# Antibody substitutions against UDP-N-acetylglucosamine kinase

The target was UDP-N-acetylglucosamine kinase from Candidatus Glomeribacter gigasporarum.

Target sequence (residues cited without a prefix): MRCVICAGPNGSGKTSMITAIAGSEVFSPDFQLIKTKKFVNPDEIANSLKTEFELPEQKHARERLAQQQAIMERRCLIDARESFAFETVMSHPSRISEMLLLKQNNYYLRIYFVSTSDPNINVARVAHRVESQTTTGHDVEPKKVVQRYWRSLQLLPKAIETADEIFIFDNSIWGADHPIPQASITDRGSHCMNPCKRG

Starting antibody Fv (heavy chain H: and light chain L:, each numbered sequentially): VH: EVQLQQSGPELVKPGASVKMSCKASGYIFRFFSMHWVKQKPGQGLEWIGYIVALYGDSKYNEKFKGKATLTSDKSSSTAYMELSSLTSEDSAVYYCARDQKLSYWGQGTLVTVSA VL: DIVMTQSPATLSVTPGDRVSLSCRASQSGNLVVHWYRQKSHESPRLLIKYTKQSVSGIPSRFSGSGSGSDFTLSINSVEPEDVGVYYCQNYHPSSVTFGSGTKLEIK

The two are predicted to dock like this:
């Protein structure tokens, strides 16, 4: 059984990383999990709830319900012993607890992690995305983006230690075709895909 | 491959401080936690805490707050532990061990506190 | 704090015996347990990770099982080299707790 996690702070380019993985024959089995209905995506769940939670003040309730439903869906998949994938910011310790649960259930855990060198890049990218996509104009506050950026990076070593394999990407360059690979780390050793640099 | 080489034994007087080192090789030092573990002669293992060099995240067993100070140096791939206000209760072997599974252990540093 | 209680404290066995070492946590839930062996005058060595997963380079006679608050390390045919003290260790993302240990002796 396998679990693929696409992780990284808001505005780091998780979608660009997933697109890069989709274009790679090397990662083809992981991409199949991401493409299928076995990809648990809270944003898609929240969008499916918009007809019941249409008002702007209902946005937080919709997002909370989507998160709860995503957690339950992942628990059902674990209980059914199914391979699956999911996306997360990975800014709360409960994600590490969930990874430990996966390992206790004998899952092979692979993580694709993307971030930038500077949280201000993330803030700018979140702001740009909101301006480009609007029915009501709602974003993650800049100070929450910065908070989650550092929380995610603080949890990264714990994720590295827990995963069977992790690929780390840097998406600092605005307008790049895809994130730049930085490292591949396994239980037995680590490989720098580019010279190891400070994240 | 992965190796943790600890500094040599220390004979110190009560009330003094000692700083020991754990030099890591064979992996990307800044991405893994380094844990420290105490073992008094003939006794079990006691977790002291960990440090991660990437952004300086650290955690201590409450029992060792104020006793142990964990630091690291990314450029030399070395973790350090300093013990302060030494007493005979601090006489032990101190191990460094990498990651939350304690997958790799140093050989231990013997600290003897004696008048 | 989670307390890890190991039993028995000492176990005397004959080579070839199947043995089981117990580790019980004071709380149940999403607990992760790793197992170690420490031979005399040596550093501890990881035997089993994540309750039941094998570790590269560890003989297949070692296996782990359990869930909730009760965990077991099994040795299906003890060899003389298996003498030592066995520790269970609970990992929570912010803390580490060792059990008191089980000493394995050969008769």
């Amino acid at each position: 059984m396998r679990c693929v996690i696409c992780a990284g702070p808001n505005g780091s380019g998780k979608t660009s990383m997933i697109t890069a993985i989709a274009g790679s024959e090397v990662f083809s089995p992981d991409f199949q999990l991401i493409k299928t209905k076995k990809f648990v995506n809270p944003d898609e769940i929240a969008n499916s709830l918009k007809t019941e939670f249409e008002l702007p003040e209902q946005k937080h309730a919709r997002e909370r319900l989507a998160q709860q439903q995503a957690i339950m869906e992942r628990r059902c998949l674990i209980d059914a012993r199914e391979s699956f994938a999911f996306e997360t910011v990975m800014s709360h310790p409960s994600r590490i607890s969930e990874m430990l649960l996966l390992k206790q259930n004998n899952y092979y855990l692979r993580i694709y992690f993307v971030s930038t060198s500077d949280p201000n890049i993330n803030v700018a990218r979140v702001a740009h995305r909101v301006e480009s996509q609007t029915t009501t104009g709602h974003d993650v506050e800049p100070k929450k983006v910065v908070q989650r950026y550092w929380r995610s990076l603080q949890l990264l070593p714990k994720a590295i230690e827990t995963a069977d394999e992790i690929f780390i990407f840097d998406n600092s360059i605005w307008g790049a075709d895809h994130p730049i690979p930085q490292a591949s780390i396994t239980d037995r050793g680590s490989h720098c895909m580019n010279p190891c640099k400070r994240g | 491959e992965v190796q943790l080489q600890q500094s040599g034994p220390e004979l110190v007087k009560p009330g003094a401080s000692v700083k020991m080192s754990c030099k890591a090789s064979g992996y990307i030092f800044r991405f893994f936690s380094m844990h420290w573990v105490k073992q008094k002669p003939g006794q079990g293992l006691e977790w002291i805490g960990y440090i991660v060099a990437l952004y300086g995240d650290s955690k201590y067993n409450e029992k060792f707050k104020g006793k142990a100070t964990l630091t690291s140096d990314k450029s030399s791939s070395t973790a350090y532990m300093e013990l302060s206000s030494l007493t005979s209760e601090d006489s032990a072997v101190y191990y460094c061990a990498r990651d939350q599974k304690l997958s790799y252990w140093g050989q231990g540093t013997l600290v003897t506190v004696s008048a | 704090d989670i307390v890890m209680t190991q039993s028995p404290a000492t176990l005397s066995v004959t080579p070839g015996d199947r043995v089981s070492l117990s580790c019980r946590a004071s709380q149940s839930g999403n607990l992760v347990v790793h197992w170690y062996r420490q031979k005399s005058h040596e550093s501890p060595r990881l035997l089993i990770k994540y309750t039941k997963q094998s570790v590269s380079g560890i003989p297949s006679r070692f296996s782990g099982s359990g869930s909730g608050s009760d965990f077991t390390l099994s040795i299906n045919s003890v060899e003389p080299e298996d003498v030592g003290v066995y520790y269970c260790q609970n990992y929570h993302p912010s803390s580490v707790t060792f059990g008191s240990g089980t000493k394995l002796e050969i008769k």

All structures and binding effects here were computed, and none was measured.

## The heavy-chain loops and flanking contacts

In round 1, H:F32G, placed in the starting design, shifted predicted binding very unfavorably. The phenylalanine in CDR-H1 had rested against I160 and I185, and the variant could not be placed reliably on the target. Glycine probably left these greasy side chains uncovered and loosened the loop.

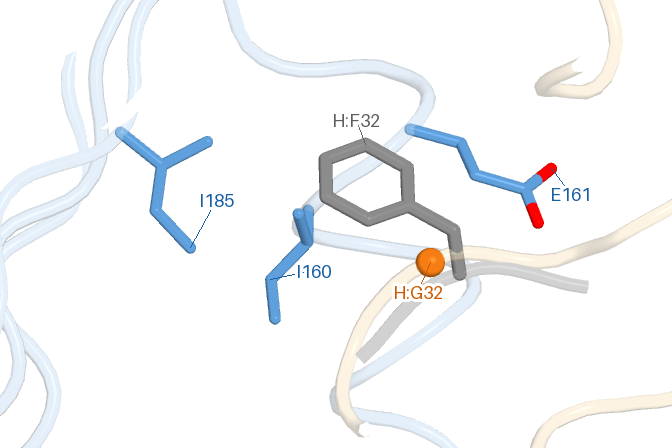
H:F32G beside I160, E161 and I185, with the old side chain gray, the new one orange and target residues blue. Here and below, any dashes link polar atoms that lie close in one sampled model; a bond that most other predictions lack is treated as absent in the text.

With H:I28R + H:Y50K in round 2, predicted binding went down sharply. H:I28 in CDR-H1 had touched S190 and C192, its backbone hydrogen-bonding to S190, while H:Y50 in CDR-H2 had hydrogen-bonded to K158. No dependable structure emerged. Lysine might repel K158, and arginine might suit the uncharged strand poorly, but the two effects could not be separated.

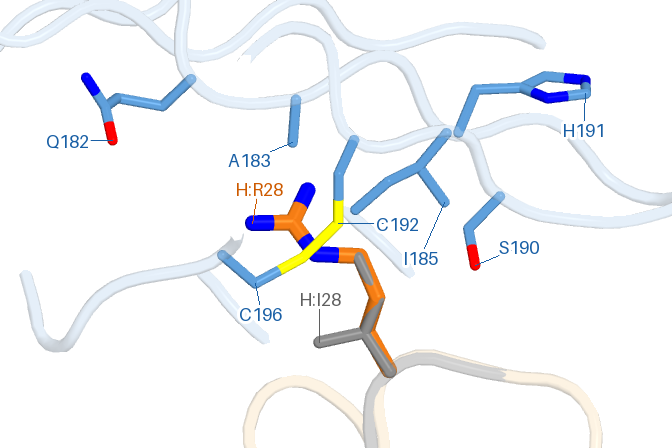
H:I28R near I185, S190 and C192, overlaid on the earlier design's pose.

For H:Y104D + L:Q53Y in round 3, the predicted change in binding was a large decrease. H:Y104 in CDR-H3 had only grazed D187 and R188, and L:Q53 in CDR-L2 had hydrogen-bonded to the K103 backbone. The variant's placement was uncertain. An acid near D187 or the loss of the glutamine's bond could have been responsible.

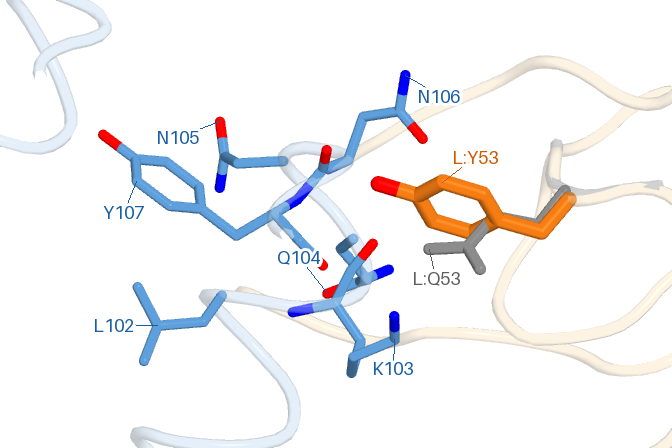
L:Q53Y near K103, Q104 and N106, overlaid on the earlier design's pose.

In round 4's H:S33N + H:Q100Y variant, the modelled interaction was greatly weakened. Both original residues had held E161: H:S33 in CDR-H1 through backbone and side chain, and H:Q100 in CDR-H3 through its backbone. No reliable complex formed in the model, perhaps because larger residues crowded this glutamate.

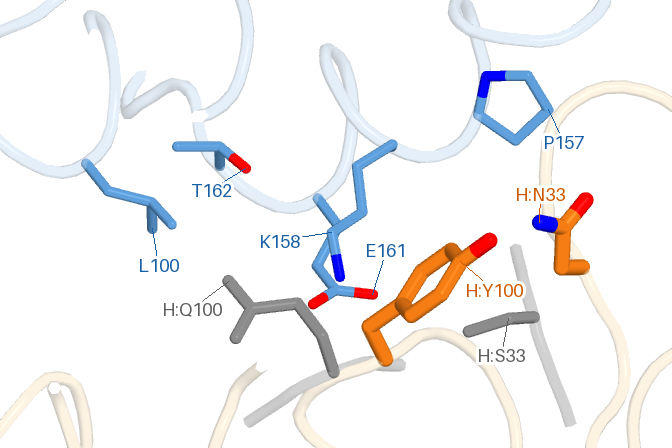
H:S33N + H:Q100Y near K158, E161 and T162.

In round 5, H:Q100F alone shifted predicted binding far in the unfavorable direction, again leaving the pose unresolved. Phenylalanine could in principle make the same backbone bond to E161, so its bulky ring was the likelier problem. This also suggested that tyrosine here could have sufficed for the previous loss.

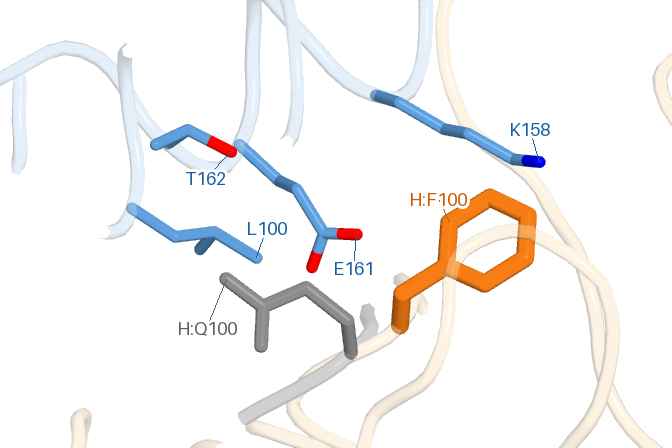
H:Q100F near L100, E161 and T162.

## The light-chain edge

With L:V33I in round 6, predicted binding went up. The valine in CDR-L1 had made no consistent target contact, and isoleucine only brushed Q104. So faint a contact hardly explained the gain, although the extra carbon may have helped seat the loop. This variant replaced the start as the best design so far.

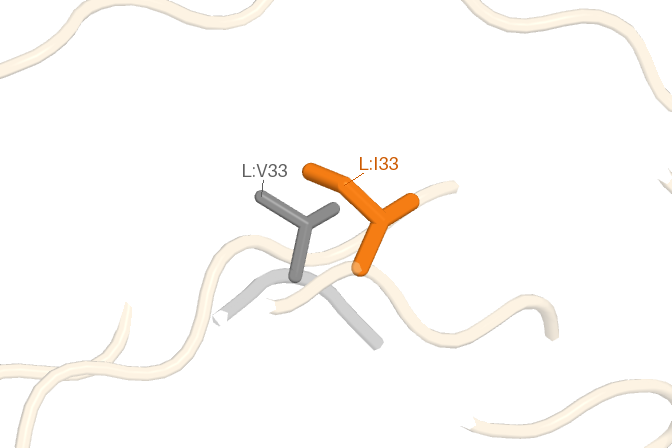
L:V33I, with no target residue near enough to be drawn.

For L:S56Y in round 7, the predicted change from that design was essentially none. The CDR-L2 serine had skimmed R188, whereas tyrosine lay against it, as aromatic rings often do with arginine. Meanwhile L:P93 lost its contact with L100, possibly cancelling any benefit. The substitution was not kept.

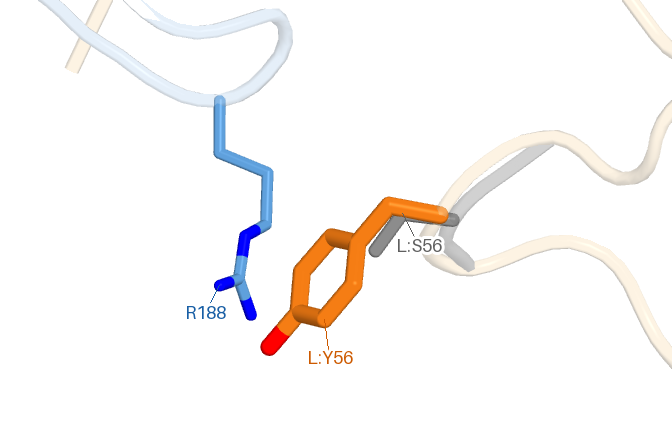
L:S56Y beside R188.

## The helical face and hydrophobic patch

In round 8's H:Y55Q + L:Y91T variant, the modelled interaction was weakened. H:Y55 in CDR-H2 had covered W150, L153 and G199 and hydrogen-bonded to the G199 backbone, but glutamine kept only L153. Threonine in CDR-L3 gave up L:Y91's contact with L100, and the salt bridge from H:D57 to K158 also disappeared. New contacts from H:I28 to C192 and H:Y104 to the D187 backbone apparently could not compensate.

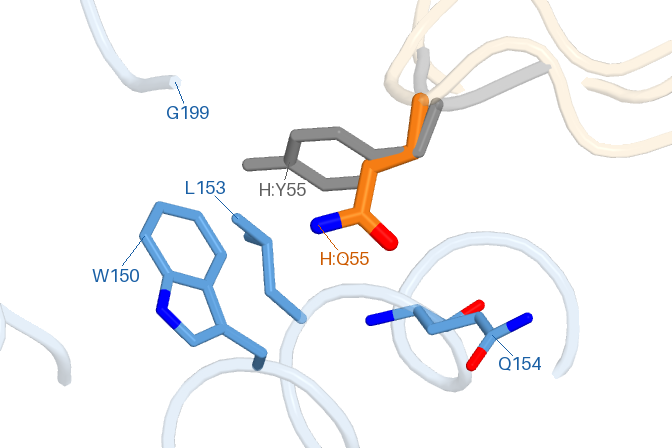
H:Y55Q near W150, L153, Q154 and G199.

In round 9, H:V52G + H:Y104M, introduced into the best design so far, shifted predicted binding unfavorably. H:V52 in CDR-H2 had sat against P157 and H:Y104 had grazed D187, but neither replacement held a contact. H:Y55 also left W150. Uncovering the nonpolar proline was a plausible cause, though it was not tested alone.

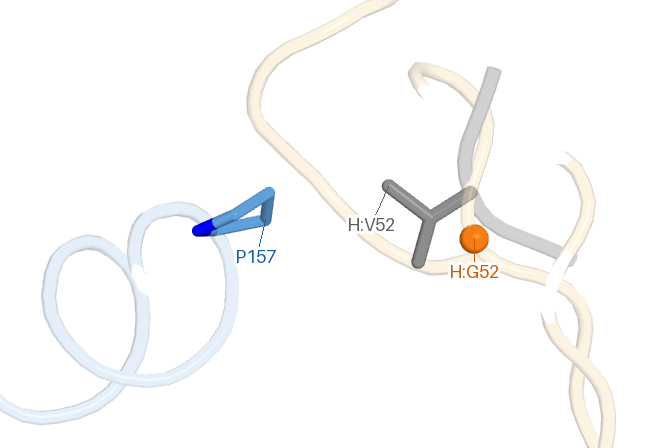
H:V52G beside P157.

With H:R30S in round 10, predicted binding went down. By this stage the CDR-H1 arginine had only a glancing contact with C196, and serine had an equally faint one with P157. However, the backbone bond from H:Q100 to E161 vanished, suggesting an indirect effect on how the loops sat.

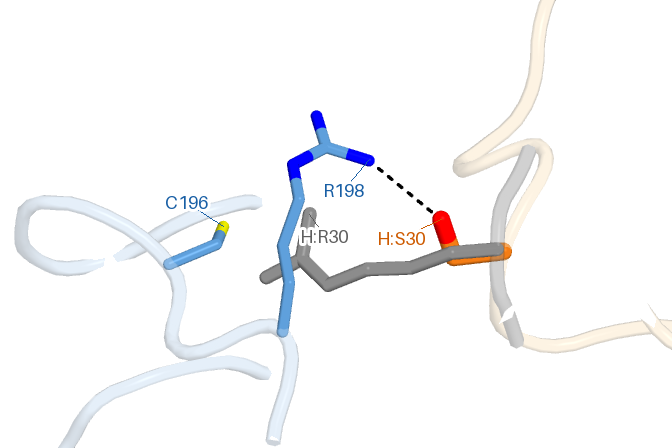
H:R30S near C196 and R198.

For H:F32I + H:Q100N in round 11, the predicted change in binding was negligible. Isoleucine merely brushed I160 and E161, where phenylalanine had covered I160 and I185. Asparagine traded the backbone bond to E161 for close contact with that residue and a hydrogen bond to T162. H:F31 lost I168 and H:Y55 lost W150. The compact amide may have offset the poorer packing, but the pair was not carried forward.

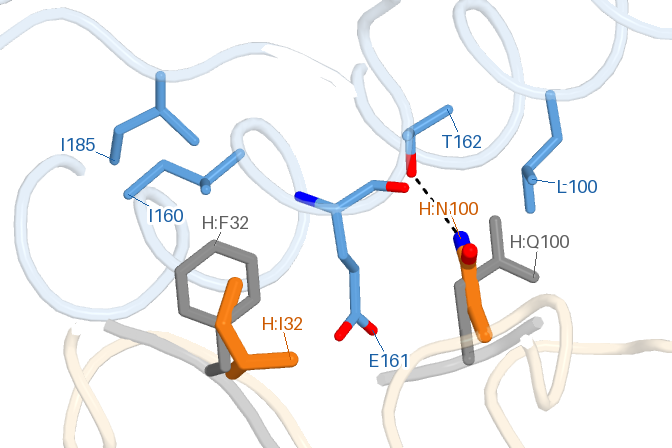
H:F32I + H:Q100N near I160, E161, T162 and I185.

In round 12's H:F31L variant, the modelled interaction was weakened. The CDR-H1 phenylalanine had spanned I160, I168 and I185, while leucine reached only I160. The H:D57 bridge to K158 and the L:P93 contact with L100 were lost too. A hydrophobic side chain was apparently not enough without the ring's reach.

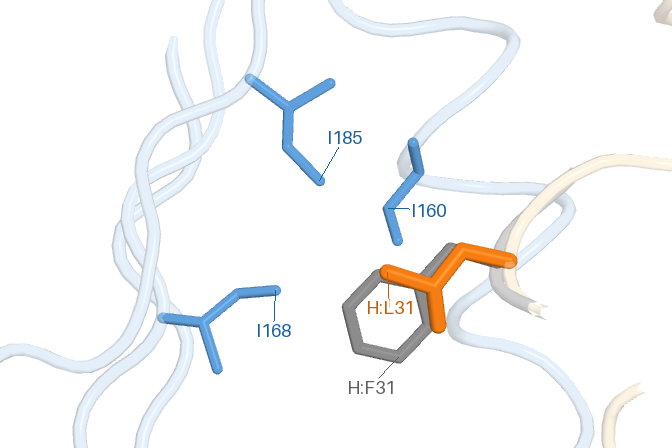
H:F31L beside I160, I168 and I185.

In round 13, H:I28T shifted predicted binding strongly for the worse. Isoleucine had leaned on S190 and bonded to it through the backbone. Threonine made a side-chain hydrogen bond instead, and the antibody moved, separating H:F31 from I168, H:Y55 from W150 and H:D57 from K158. Nonpolar packing here may have helped set the whole orientation.

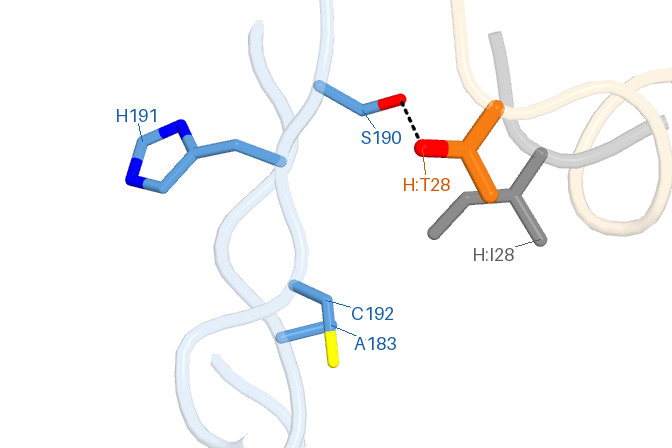
H:I28T near A183, S190 and C192.

## Around L100, Q104 and E161

With L:Y50F + L:Y91K in round 14, predicted binding fell steeply. L:Y50 in CDR-L2 had lain against K103 and L:Y91 against L100, and the variant had no trustworthy pose. Placing a charge beside leucine seemed more disruptive than removing a hydroxyl, but neither change was isolated.

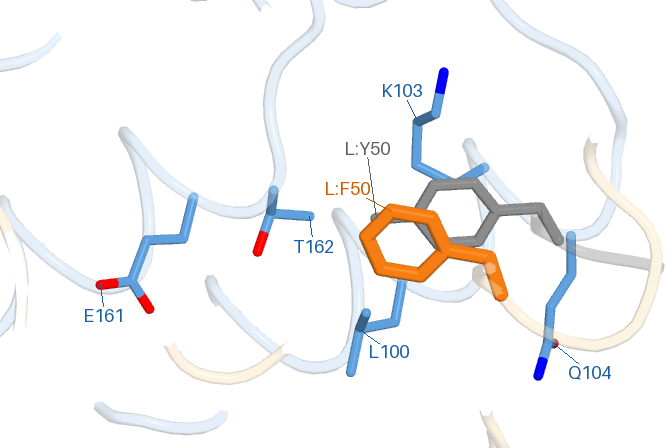
L:Y50F near L100, K103 and Q104.

For H:F32Y in round 15, the predicted change in binding was a large decrease. One added hydroxyl on the ring that had covered I160 and I185 left the antibody's position uncertain. Together with the glycine and isoleucine variants, this suggested a snug site that needed nonpolar bulk and had no room for a polar tip.

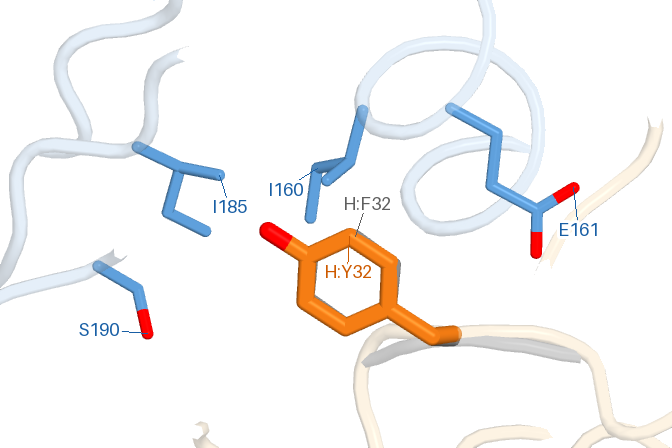
H:F32Y near I160, E161 and I185, overlaid on the earlier design's pose.

In round 16's L:T51L + L:P93V variant, the modelled interaction was strengthened. In CDR-L2, threonine's side-chain hydrogen bond to Q104 gave way to one from the leucine backbone. In CDR-L3, valine dropped proline's contact with L100, but neighboring L:S94 gained a hydrogen bond to K158, and H:I28 reached C192. Removing proline may have freed the loop, though neither substitution could be credited alone. Both joined L:V33I in the best design so far.

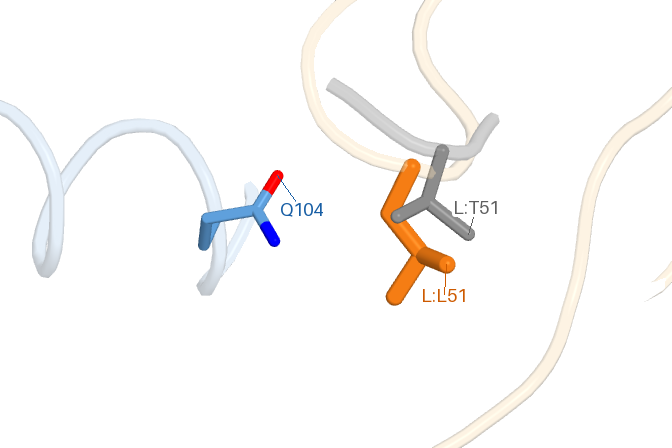
L:T51L beside Q104.

In round 17, H:D99R, placed in that design, shifted predicted binding very unfavorably. The CDR-H3 aspartate had sat against E161, so a positive charge might have seemed a natural match. Yet no credible pose resulted, perhaps because the long arginine crowded the loops around the glutamate.

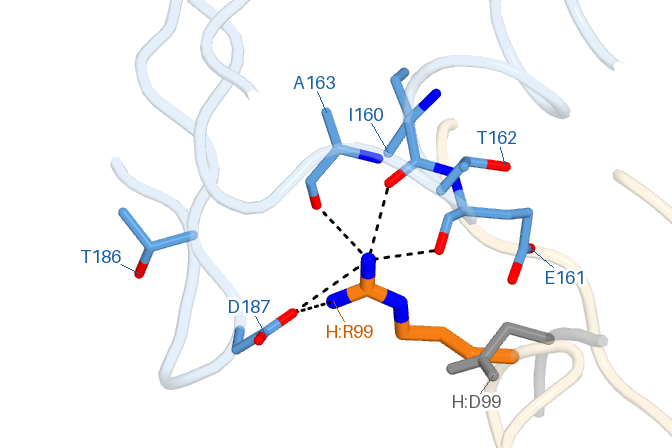
H:D99R near I160, E161, T162 and D187.

## The interface as a whole

The best design overall came from round 16 and carried L:V33I + L:T51L + L:P93V. Its predicted binding was far better than that of the start, with moderate confidence in the modelled interface.

Final sequence: VH: EVQLQQSGPELVKPGASVKMSCKASGYIFRFFSMHWVKQKPGQGLEWIGYIVALYGDSKYNEKFKGKATLTSDKSSSTAYMELSSLTSEDSAVYYCARDQKLSYWGQGTLVTVSA VL: DIVMTQSPATLSVTPGDRVSLSCRASQSGNLVIHWYRQKSHESPRLLIKYLKQSVSGIPSRFSGSGSGSDFTLSINSVEPEDVGVYYCQNYHVSSVTFGSGTKLEIK

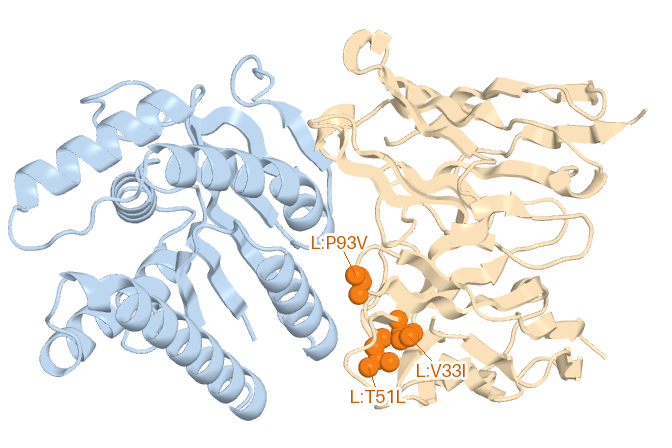
The final complex, with the target pale blue, the binder pale orange and side chains that differ from the start as orange spheres.

The predictions favored nonpolar cover for I160, I168 and I185, supplied by phenylalanines at H:31 and H:32, and isoleucine at H:28 against S190 and C192. Around E161, they favored compact polar residues: serine at H:33, aspartate at H:99 and an amide at H:100. Arginine at H:30 was preferred to serine despite little direct contact.

On less direct evidence, they favored keeping H:V52 on P157, H:Y55 on W150 and L153, L:Y91 on L100, and L:Y50 and L:Q53 on K103. The best model also met K158 with H:Y50, H:D57 and L:S94, and Q104 with backbone bonds from L:L31 and L:L51.

The predictions disfavored shrinking H:F31, glycine or tyrosine at H:32, threonine at H:28, arginine at H:99 and aromatic rings at H:100. The computed gains came from aliphatic substitutions in the light-chain loops, with the heavy chain left intact.